Side-chain substitutions in a minibinder against a bacterial MEKHLA domain-containing protein

The target, a MEKHLA domain-containing protein or one domain of it: MIANYNDAGLDLSYDPESYALMAESFEQSVGRSLTPEGQGAEWLYDQSPAVVLAHNTDADPRFIYANRAAQACFEYSWDEFITLPSRLSAEAPDRAERERLLNAVAANGFIADYRGLRIAKSGRRFYIENAIVWDLVDRSGCRRGQAATFDSWQDVQAD

The starting minibinder, 68 residues long: EMDPDDMTPEELEAAFDRLYAEAQGMPLTPNEARQLATIAGMYRQYGKDSAPRLVRILREFVAEVRAR

Computed backbone of the complex, before any changes:
Amino acid sequence: MIANYNDAGLDLSYDPESYALMAESFEQSVGRSLTPEGQGAEWLYDQSPAVVLAHNTDADPRFIYANRAAQACFEYSWDEFITLPSRLSAEAPDRAERERLLNAVAANGFIADYRGLRIAKSGRRFYIENAIVWDLVDRSGCRRGQAATFDSWQDVQAD
Amino acid sequence: EMDPDDMTPEELEAAFDRLYAEAQGMPLTPNEARQLATIAGMYRQYGKDSAPRLVRILREFVAEVRAR
Repeated sequence: MIANYNDAGLDLSYDPESYALMAESFEQSVGRSLTPEGQGAEWLYDQSPAVVLAHNTDADPRFIYANRAAQACFEYSWDEFITLPSRLSAEAPDRAERERLLNAVAANGFIADYRGLRIAKSGRRFYIENAIVWDLVDRSGCRRGQAATFDSWQDVQAD
Repeated sequence: EMDPDDMTPEELEAAFDRLYAEAQGMPLTPNEARQLATIAGMYRQYGKDSAPRLVRILREFVAEVRAR
């Protein structure tokens, strides 16, 4: 087995175990493939037009994956992303939004219409809609984190 | 029985532990085993702020498995 742990500074962008965790959990929870037929880890990282992000199970979670679309959208490089607490990339959700996420993910493994305000490295704020958030459970049955994907967003105008 | 919102932190932890042990002893489908892993993992990760909600979710999970 290739190294399957997240360590600050490790570049796991093409790692087949990281890809399998995200893609298999997505298919099991959401019921469709994360990537087009015939595509895999390299397409998800390099070619996908959708943002794909994942964070770990720490009490203050840190990102462990960000494809190139995510890096462009949030203005962080891979190395910056994997040292970033995920809370710094978003405004805190209100209580109702947090409860809705918890209920859906705990009950179904995912939520498909997640919305929220995100914050890029420059401070640029943007609103995402219809994001899919899914839980990551490995083949051994251990929860390893949570991932999100979205393919559209709108910058929030100043004022 | 008791509403999780009315439990002390100690009562919540005890309730969660009892429900989790019960669920582990049931003949779970693969999907149910993944769901249990998610519930337990979220409980450990999010701490006491979400504990009443997660106890309620686990209680409902056990009830649904028992009823099938």

The site centers on a helical stretch of the target from Arg95 to Asn108, where nonpolar Leu102, Val105 and Ala106 lie beside charged Arg98 and Glu99. The target's Asn56 to Pro61 loop and its strand residues, including Asp135 and Arg143, complete the surface. The binder meets it with its second helix.

All structures here come from modelling, and all binding effects are predictions from scoring those models, with nothing measured. Each variant is made from and compared with the reference, the best design so far, which at first is the starting sequence. Residues belong to the binder unless marked as the target's.

1. What happens when Arg53, on the second helix, changes to Ala? Computed binding goes up sharply, and this variant becomes the reference. Arg53 forms a salt bridge with target Glu99, whereas alanine simply rests against it. Elsewhere, Asp5 gains a salt bridge to target Arg95, Arg44 a hydrogen bond to the backbone of target Thr57, and Ile57 contact with target Leu102, while Arg34 and Gln45 give up some contacts. The small side chain probably lets the binder settle in a way that outweighs the lost charge pair.

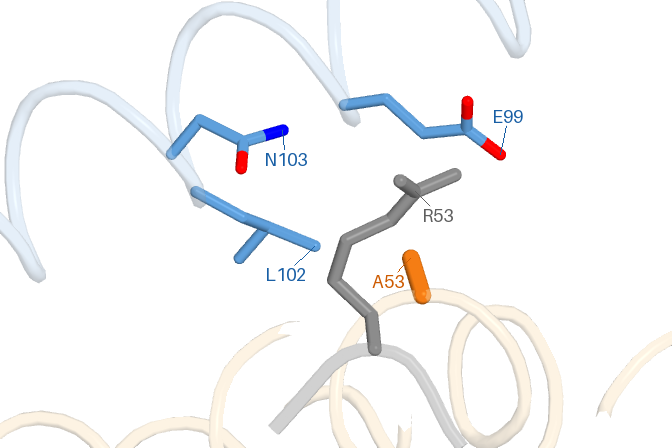
Arg53 to Ala beside target Glu99, Leu102 and Asn103, with the old side chain gray, the new one orange and target residues blue. Throughout, dashed lines are the polar contacts of just the one model drawn; some don't hold up in repeat predictions, and the text doesn't count them.

2. How do Arg34 to Ile and Tyr46 to Met fare together? The pair is far inferior by the score. In the reference, Arg34 only grazes target Val137, while Tyr46 lies against target Arg98 and Leu102. The variant cannot be placed reliably on the target. Losing the broad aromatic ring is a plausible cause, though the two substitutions are not tested separately.

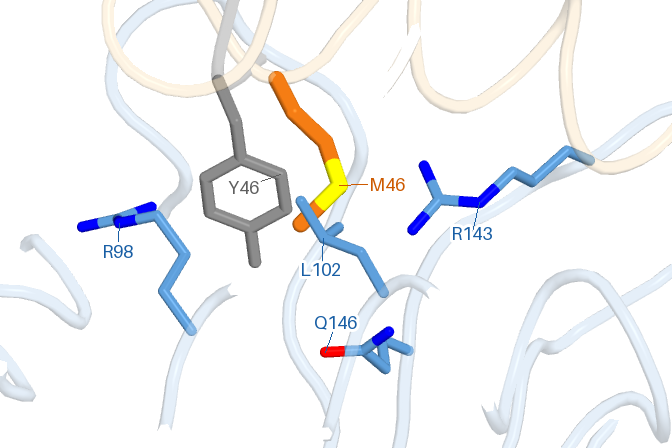
Tyr46 to Met, with target Arg98, Leu102, Arg143 and Gln146.

3. What follows from Ala37 to Gln with Ser50 to Ala? The combination is predicted to boost binding, and both substitutions enter the reference. Ala37 hardly reaches the target, but glutamine hydrogen-bonds to the backbone of target Gly141 and Arg143 and lies along Cys142 and Arg143. Position 50 stays at the fringe of target Arg98 and Leu102. Arg34 also gains a bond to the backbone of target Ala106, and Tyr46 meets target Leu101. The longer polar side chain at 37 looks the likelier contributor, although it is not isolated.

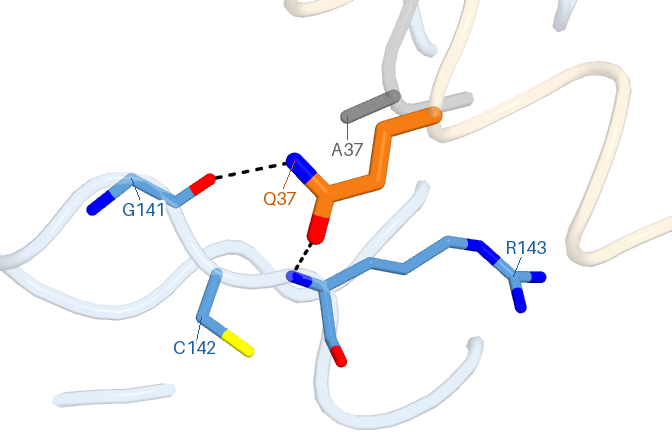
Ala37 to Gln next to target Gly141, Cys142 and Arg143.

4. What is the effect of Gln37 to Tyr, Ile39 to Val and Met42 to Asp? Computed binding drops steeply, and no dependable pose emerges. Met42 covers target Leu102, Val105 and Ala106 in the reference, with Ile39 also against that alanine. Burying a carboxylate on this nonpolar patch would probably be costly, but shortening Ile39 or removing the Gln37 amide could matter too.

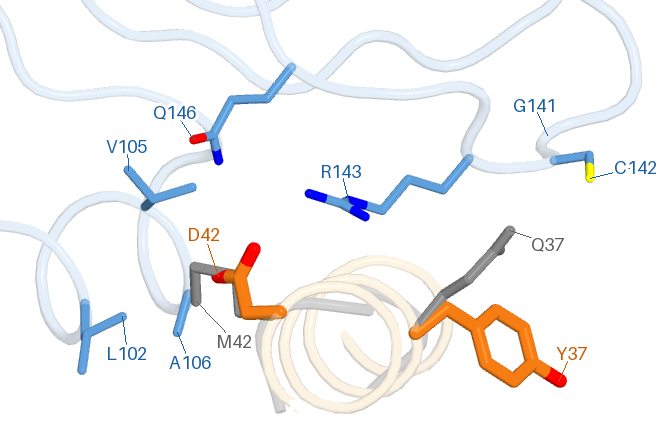
Gln37 to Tyr and Met42 to Asp, laid onto the reference pose near target Leu102, Val105, Ala106 and Arg143.

5. How does Ala50 to Thr compare on its own? It is inferior by the score. Threonine presses against target Arg98 and Leu102, which alanine only brushes, but Gln37 loses its packing against target Cys142 and Arg143. Added contact at one spot may shift the helix at another, and a beta-branched residue also tends to suit a helix less well than alanine.

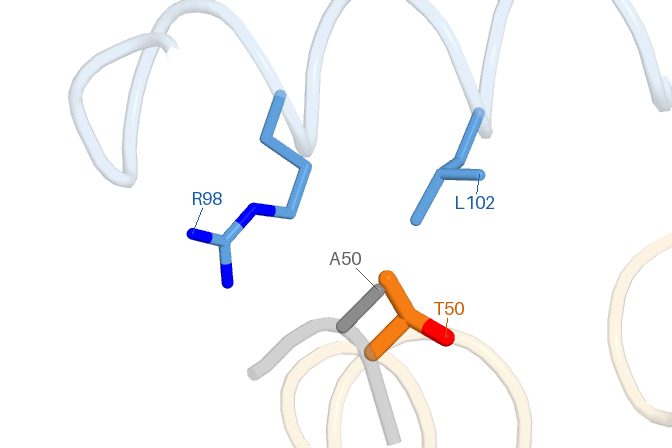
Ala50 to Thr facing target Arg98 and Leu102.

6. What do Gln37 to Glu, Ile39 to Leu and Arg56 to Asp do? They are predicted to diminish binding greatly. Arg56 sits near the like charge of target Arg95, so reversing it might seem helpful, yet the variant has no convincing placement. Glutamate cannot donate hydrogen bonds as Gln37 can, and leucine presents a different shape to target Ala106. Any of the three could be responsible.

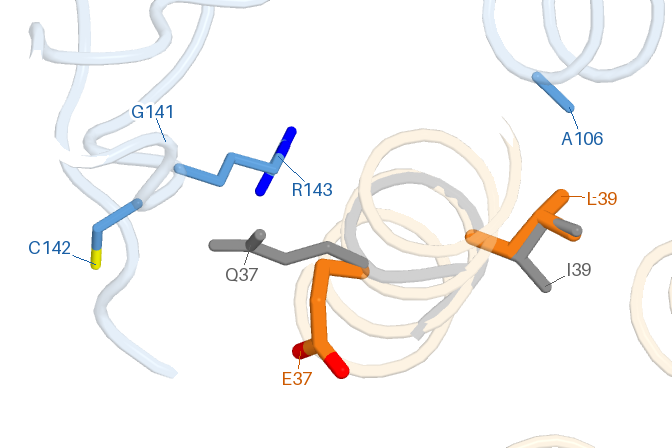
Gln37 to Glu and Ile39 to Leu, overlaid on the reference pose with target Ala106, Gly141, Cys142 and Arg143.

7. Where does Met42 to Trp with Gln45 to Glu lead? Computed binding falls a long way, leaving the pose uncertain. In the reference, Gln45 hydrogen-bonds to target Arg143 and the backbone of target Asn56, and rests on target Thr57 and Pro61. Glutamate might attract the arginine, but it lacks the amide's donor group. Tryptophan, meanwhile, may be too bulky for the patch that Met42 covers.

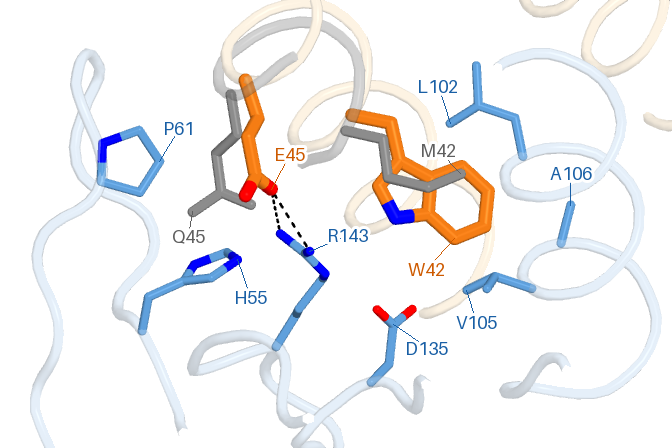
Met42 to Trp and Gln45 to Glu among target Pro61, Leu102, Val105, Ala106 and Arg143.

8. What about Ala50 to Leu? Computed binding goes down. Like threonine, leucine makes fuller contact with target Arg98 and Leu102, and again distant contacts suffer. Arg34 loses its bond to target Ala106, and Gln37 its bond to target Gly141 and its packing with Cys142. Since leucine favors helices, the shared problem is more likely uncharged bulk that moves the binder without enough in return.

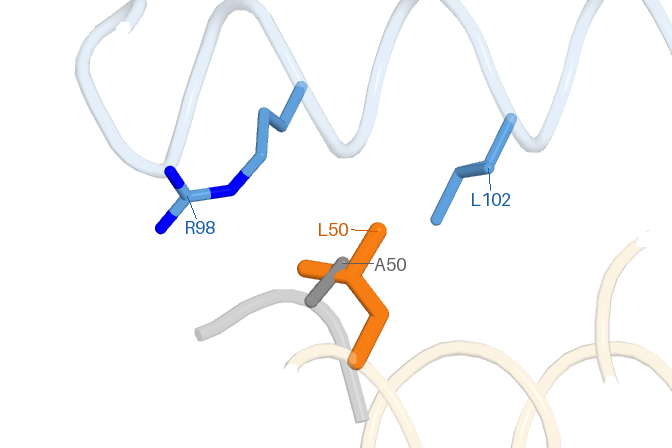
Ala50 to Leu beside target Arg98 and Leu102.

9. How does the design respond to Asp5 to Asn, Arg34 to Phe and Ile57 to Met? By the score it is far inferior, and its position on the target is unresolved. Asparagine removes the charge that pairs with target Arg95. Phenylalanine cannot reproduce the hydrogen bonds from Arg34 to the backbone of target Val105, Ala106 and Ala107, and methionine may fit differently against target Leu102 and Asn103. Their separate costs are unknown.

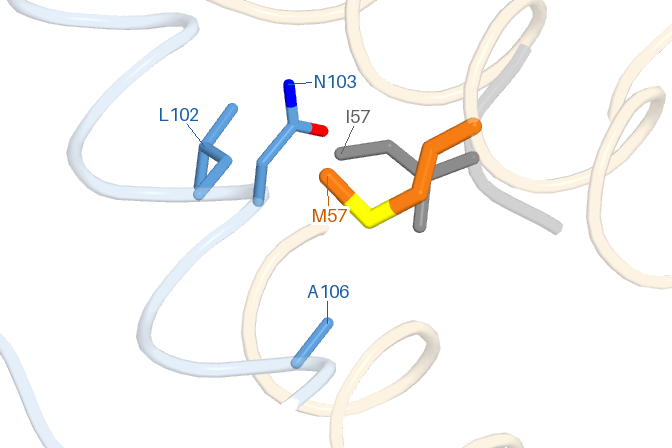
Ile57 to Met, with target Leu102, Asn103 and Ala106.

10. What comes of Gln37 to Glu, Met42 to Leu and Arg44 to Ala? The set is predicted to diminish binding. Leu42 keeps methionine's contacts with target Leu102, Val105 and Ala106. Glu37, however, retains only the bond to the backbone of target Arg143, Ala44 cannot bond to target Thr57, and Arg34 and Thr38 lose contacts as well. This pattern suggests that the cost lies more at 37 and 44 than at 42.

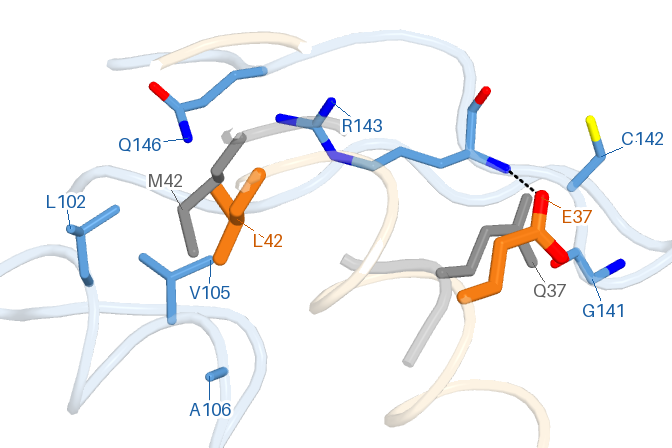
Met42 to Leu and Gln37 to Glu near target Leu102, Val105, Ala106 and Gly141 to Arg143.

11. What does Arg34 to Gln do alone? It lowers computed binding. Arginine reaches the backbone of target Val105, Ala106 and Ala107, whereas glutamine lies against target Val137, and Ile39 loses contact with target Ala106. The end of a helix exposes carbonyl oxygens, which probably suit a long, positive donor better than a shorter, neutral one.

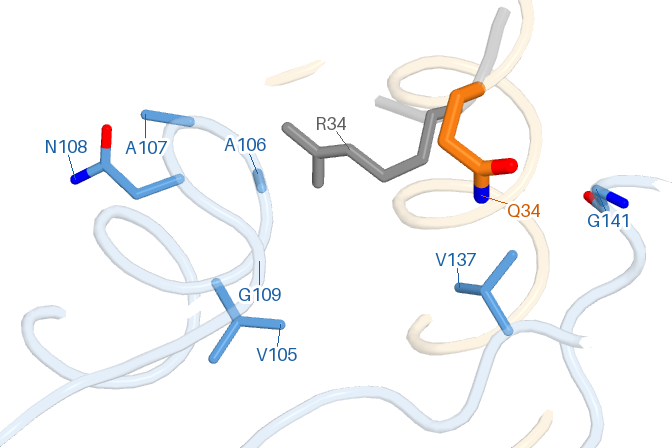
Arg34 to Gln, with target Val105 to Gly109, Val137 and Gly141.

12. How do Asp5 to Glu, Gln37 to Phe and Gln45 to Tyr turn out? A large loss of binding is predicted, with no trustworthy model of the complex. Position 5 keeps its charge, but both glutamines that bond to the target's backbone become aromatic. The rings may crowd these polar sites while failing to replace the amides' hydrogen bonds.

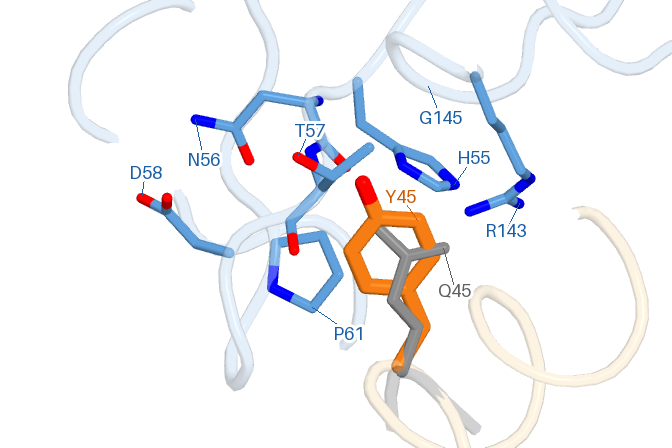
Gln45 to Tyr, placed on the reference pose beside target His55 to Asp58, Pro61 and Arg143.

13. What results from Arg44 to Ile with Asp49 to Glu? Computed binding goes down heavily, and no clear docking arrangement appears. Isoleucine cannot keep the hydrogen bond from Arg44 to the backbone of target Thr57, while Asp49 only skims target Arg98. These modest contacts do not explain so large an effect.

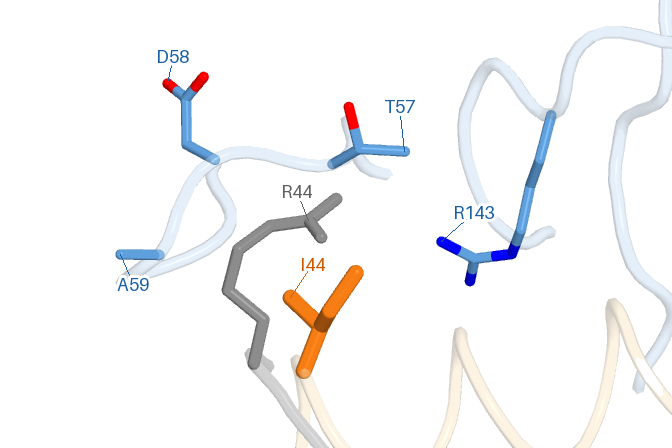
Arg44 to Ile near target Thr57, Asp58, Ala59 and Arg143.

14. What if the substitutions are Arg34 to Ala, Ile39 to Val and Arg44 to Tyr? The variant is markedly inferior by the score and lacks a credible pose. It removes arginines that bond to the target's backbone in both its helix and its loop, and trims the side chain against target Ala106. Weakening several attachment points at once may account for the result.

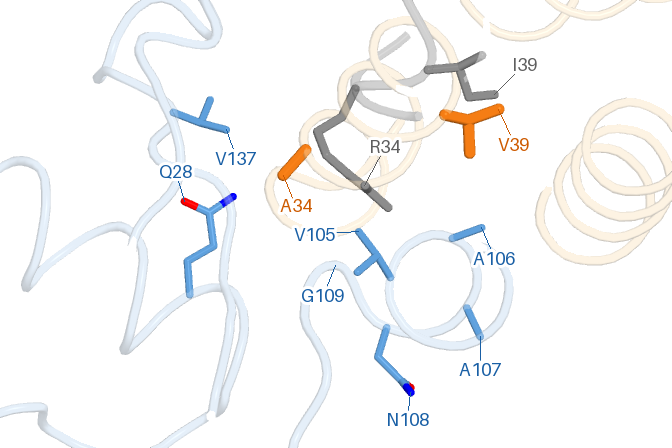
Arg34 to Ala and Ile39 to Val, with target Gln28, Val105 to Gly109 and Val137.

15. How do Ala14 to Glu, Met42 to Leu and Ala50 to Asp fare? Computed binding goes up, and all three pass into the reference. Asp50 lies against target Arg98 and Leu102, as threonine and leucine do, but adds a salt bridge to that arginine. Leu42 covers target Val105 and Ala106, while position 14, on the first helix, has no lasting target contact before or after. Arg56 gains a salt bridge to target Glu99, although Arg34 and Gln37 shed some contacts. Charge pairing plausibly repays those losses, but no single substitution can take the credit.

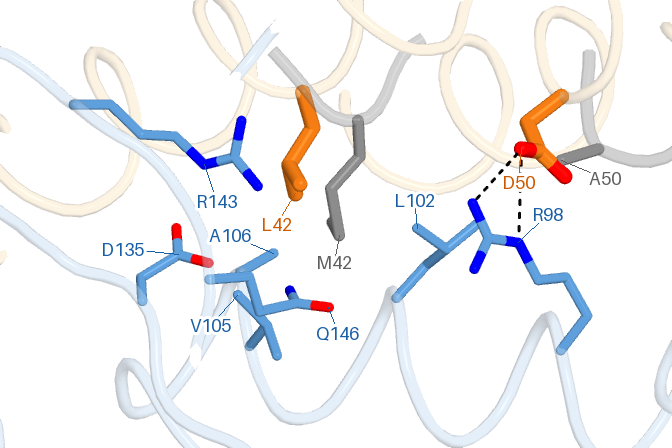
Met42 to Leu and Ala50 to Asp facing target Arg98, Leu102, Val105 and Ala106.

16. What is the effect of Leu42 to Arg with Glu60 to Met? The pair is predicted to diminish binding severely, and the binder finds no well-defined placement. Glu60 has only glancing contact with target Asn103, whereas Leu42 sits on target Val105 and Ala106. A charge on this nonpolar patch is the likelier problem, echoing the variant with Asp42.

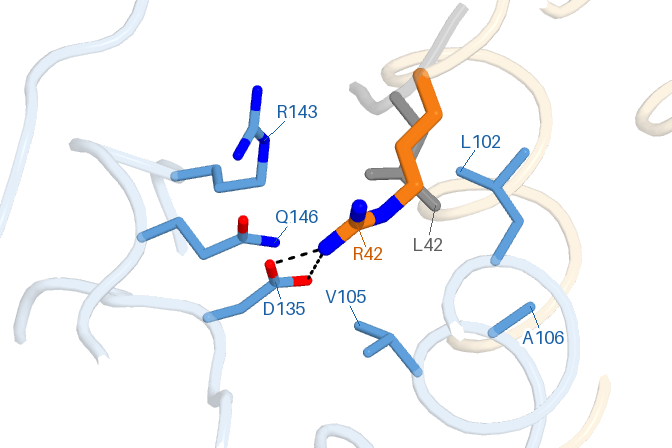
Leu42 to Arg among target Leu102, Val105, Ala106, Asp135 and Arg143.

17. What happens with Gln35 to Lys and Arg56 to Leu? The result is inferior by the score. Gln35 hydrogen-bonds to the backbone of target Ala107, but lysine merely brushes that residue and its neighbor Ala106. Leu56 gives up the salt bridge to target Glu99 and finds no steady partner. Either lost polar contact could contribute.

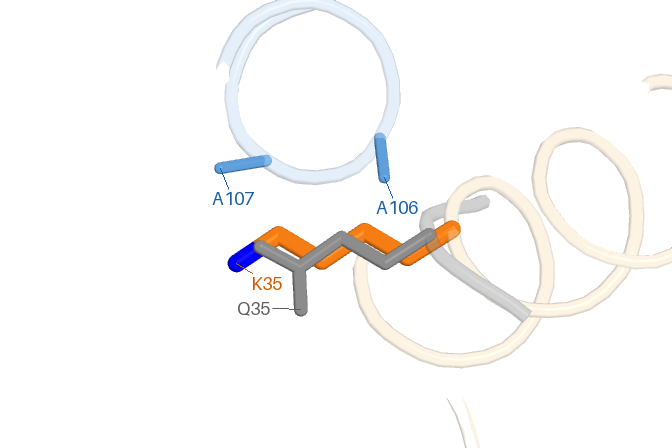
Gln35 to Lys beside target Ala106 and Ala107.

18. How does Arg56 to Tyr compare by itself? Computed binding declines. Tyrosine avoids the like charge of target Arg95 but loses the salt bridge to target Glu99, and Ala53 also loses contact with that glutamate. In this reference, the arginine's attraction appears to outweigh its repulsion.

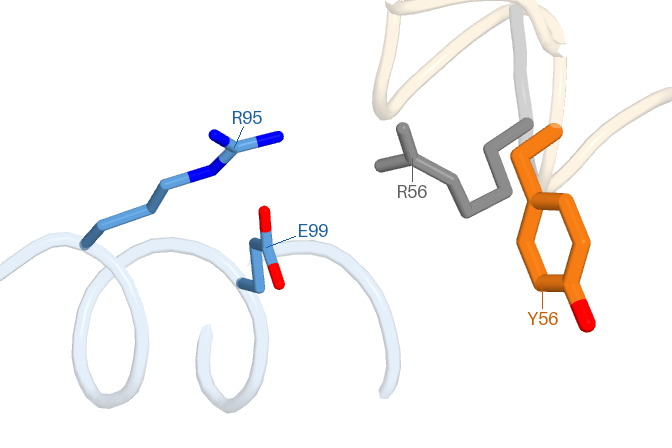
Arg56 to Tyr, with target Arg95 and Glu99.

19. What follows from Asp5 to Ser, in the binder's opening loop? Computed binding is essentially unchanged, so the reference keeps Asp5. The salt bridge to target Arg95 disappears, but Arg56 also ceases to sit near that like charge. The effects may cancel, or a charge pair on a loop may simply be worth little.

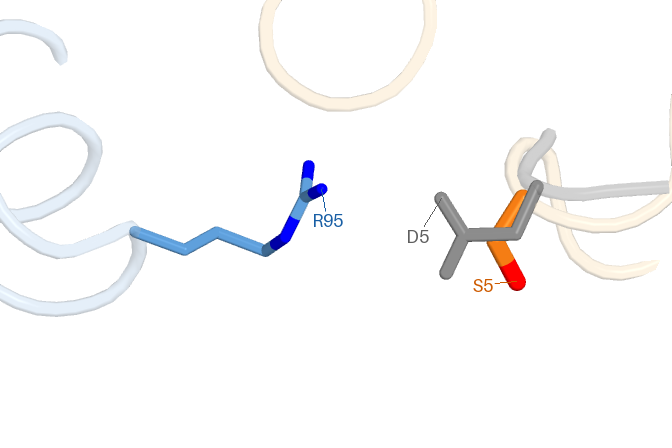
Asp5 to Ser near target Arg95.

The best design overall is variant 15, which is far superior to the start by the score. It carries Ala14 to Glu, Ala37 to Gln, Met42 to Leu, Ser50 to Asp (by way of Ala) and Arg53 to Ala.

Its sequence: EMDPDDMTPEELEEAFDRLYAEAQGMPLTPNEARQLQTIAGLYRQYGKDDAPALVRILREFVAEVRAR

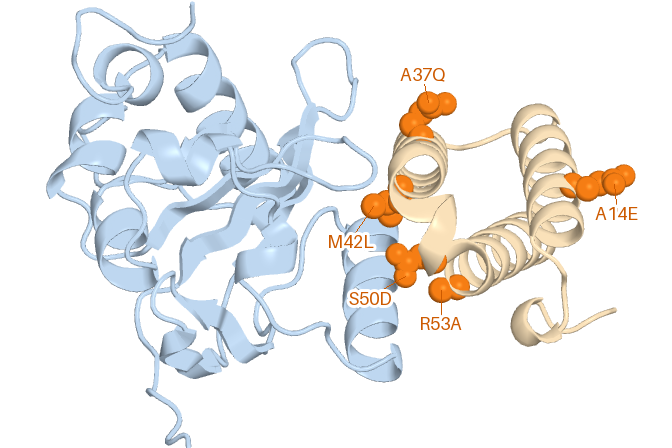
The whole final complex, with the target pale blue, the binder pale orange and side chains that differ from the start as orange spheres.

The predictions favor a binder helix that lays moderately sized side chains along the target's helix: Thr38, Ile39 and Leu or Met at 42 over target Val105 and Ala106, and Ile57 against target Leu102 and Asn103. The clearest single gain comes from small Ala in place of Arg at 53. Nearby, they favor complementary charges, with Arg56 facing target Glu99 and, on the evidence of a combined variant, Asp50 facing target Arg98. The salt bridge from Asp5 appears dispensable.

Around this core, the predictions favor side chains that can donate hydrogen bonds to the target's backbone: Arg34 and Gln35 at the end of the target's helix, and Gln45 at its Asn56 to Asp58 loop segment. Gln37 and Arg44 also seem worth keeping, though their contacts are clearer in earlier references. The substitutions to avoid are Thr or Leu at 50, Gln at 34 and Tyr at 56. Less certainly, because they appear only in combinations, the predictions also disfavor a charge or a large ring at 42, acidic or aromatic replacements at 37 and 45, and the loss of Tyr46.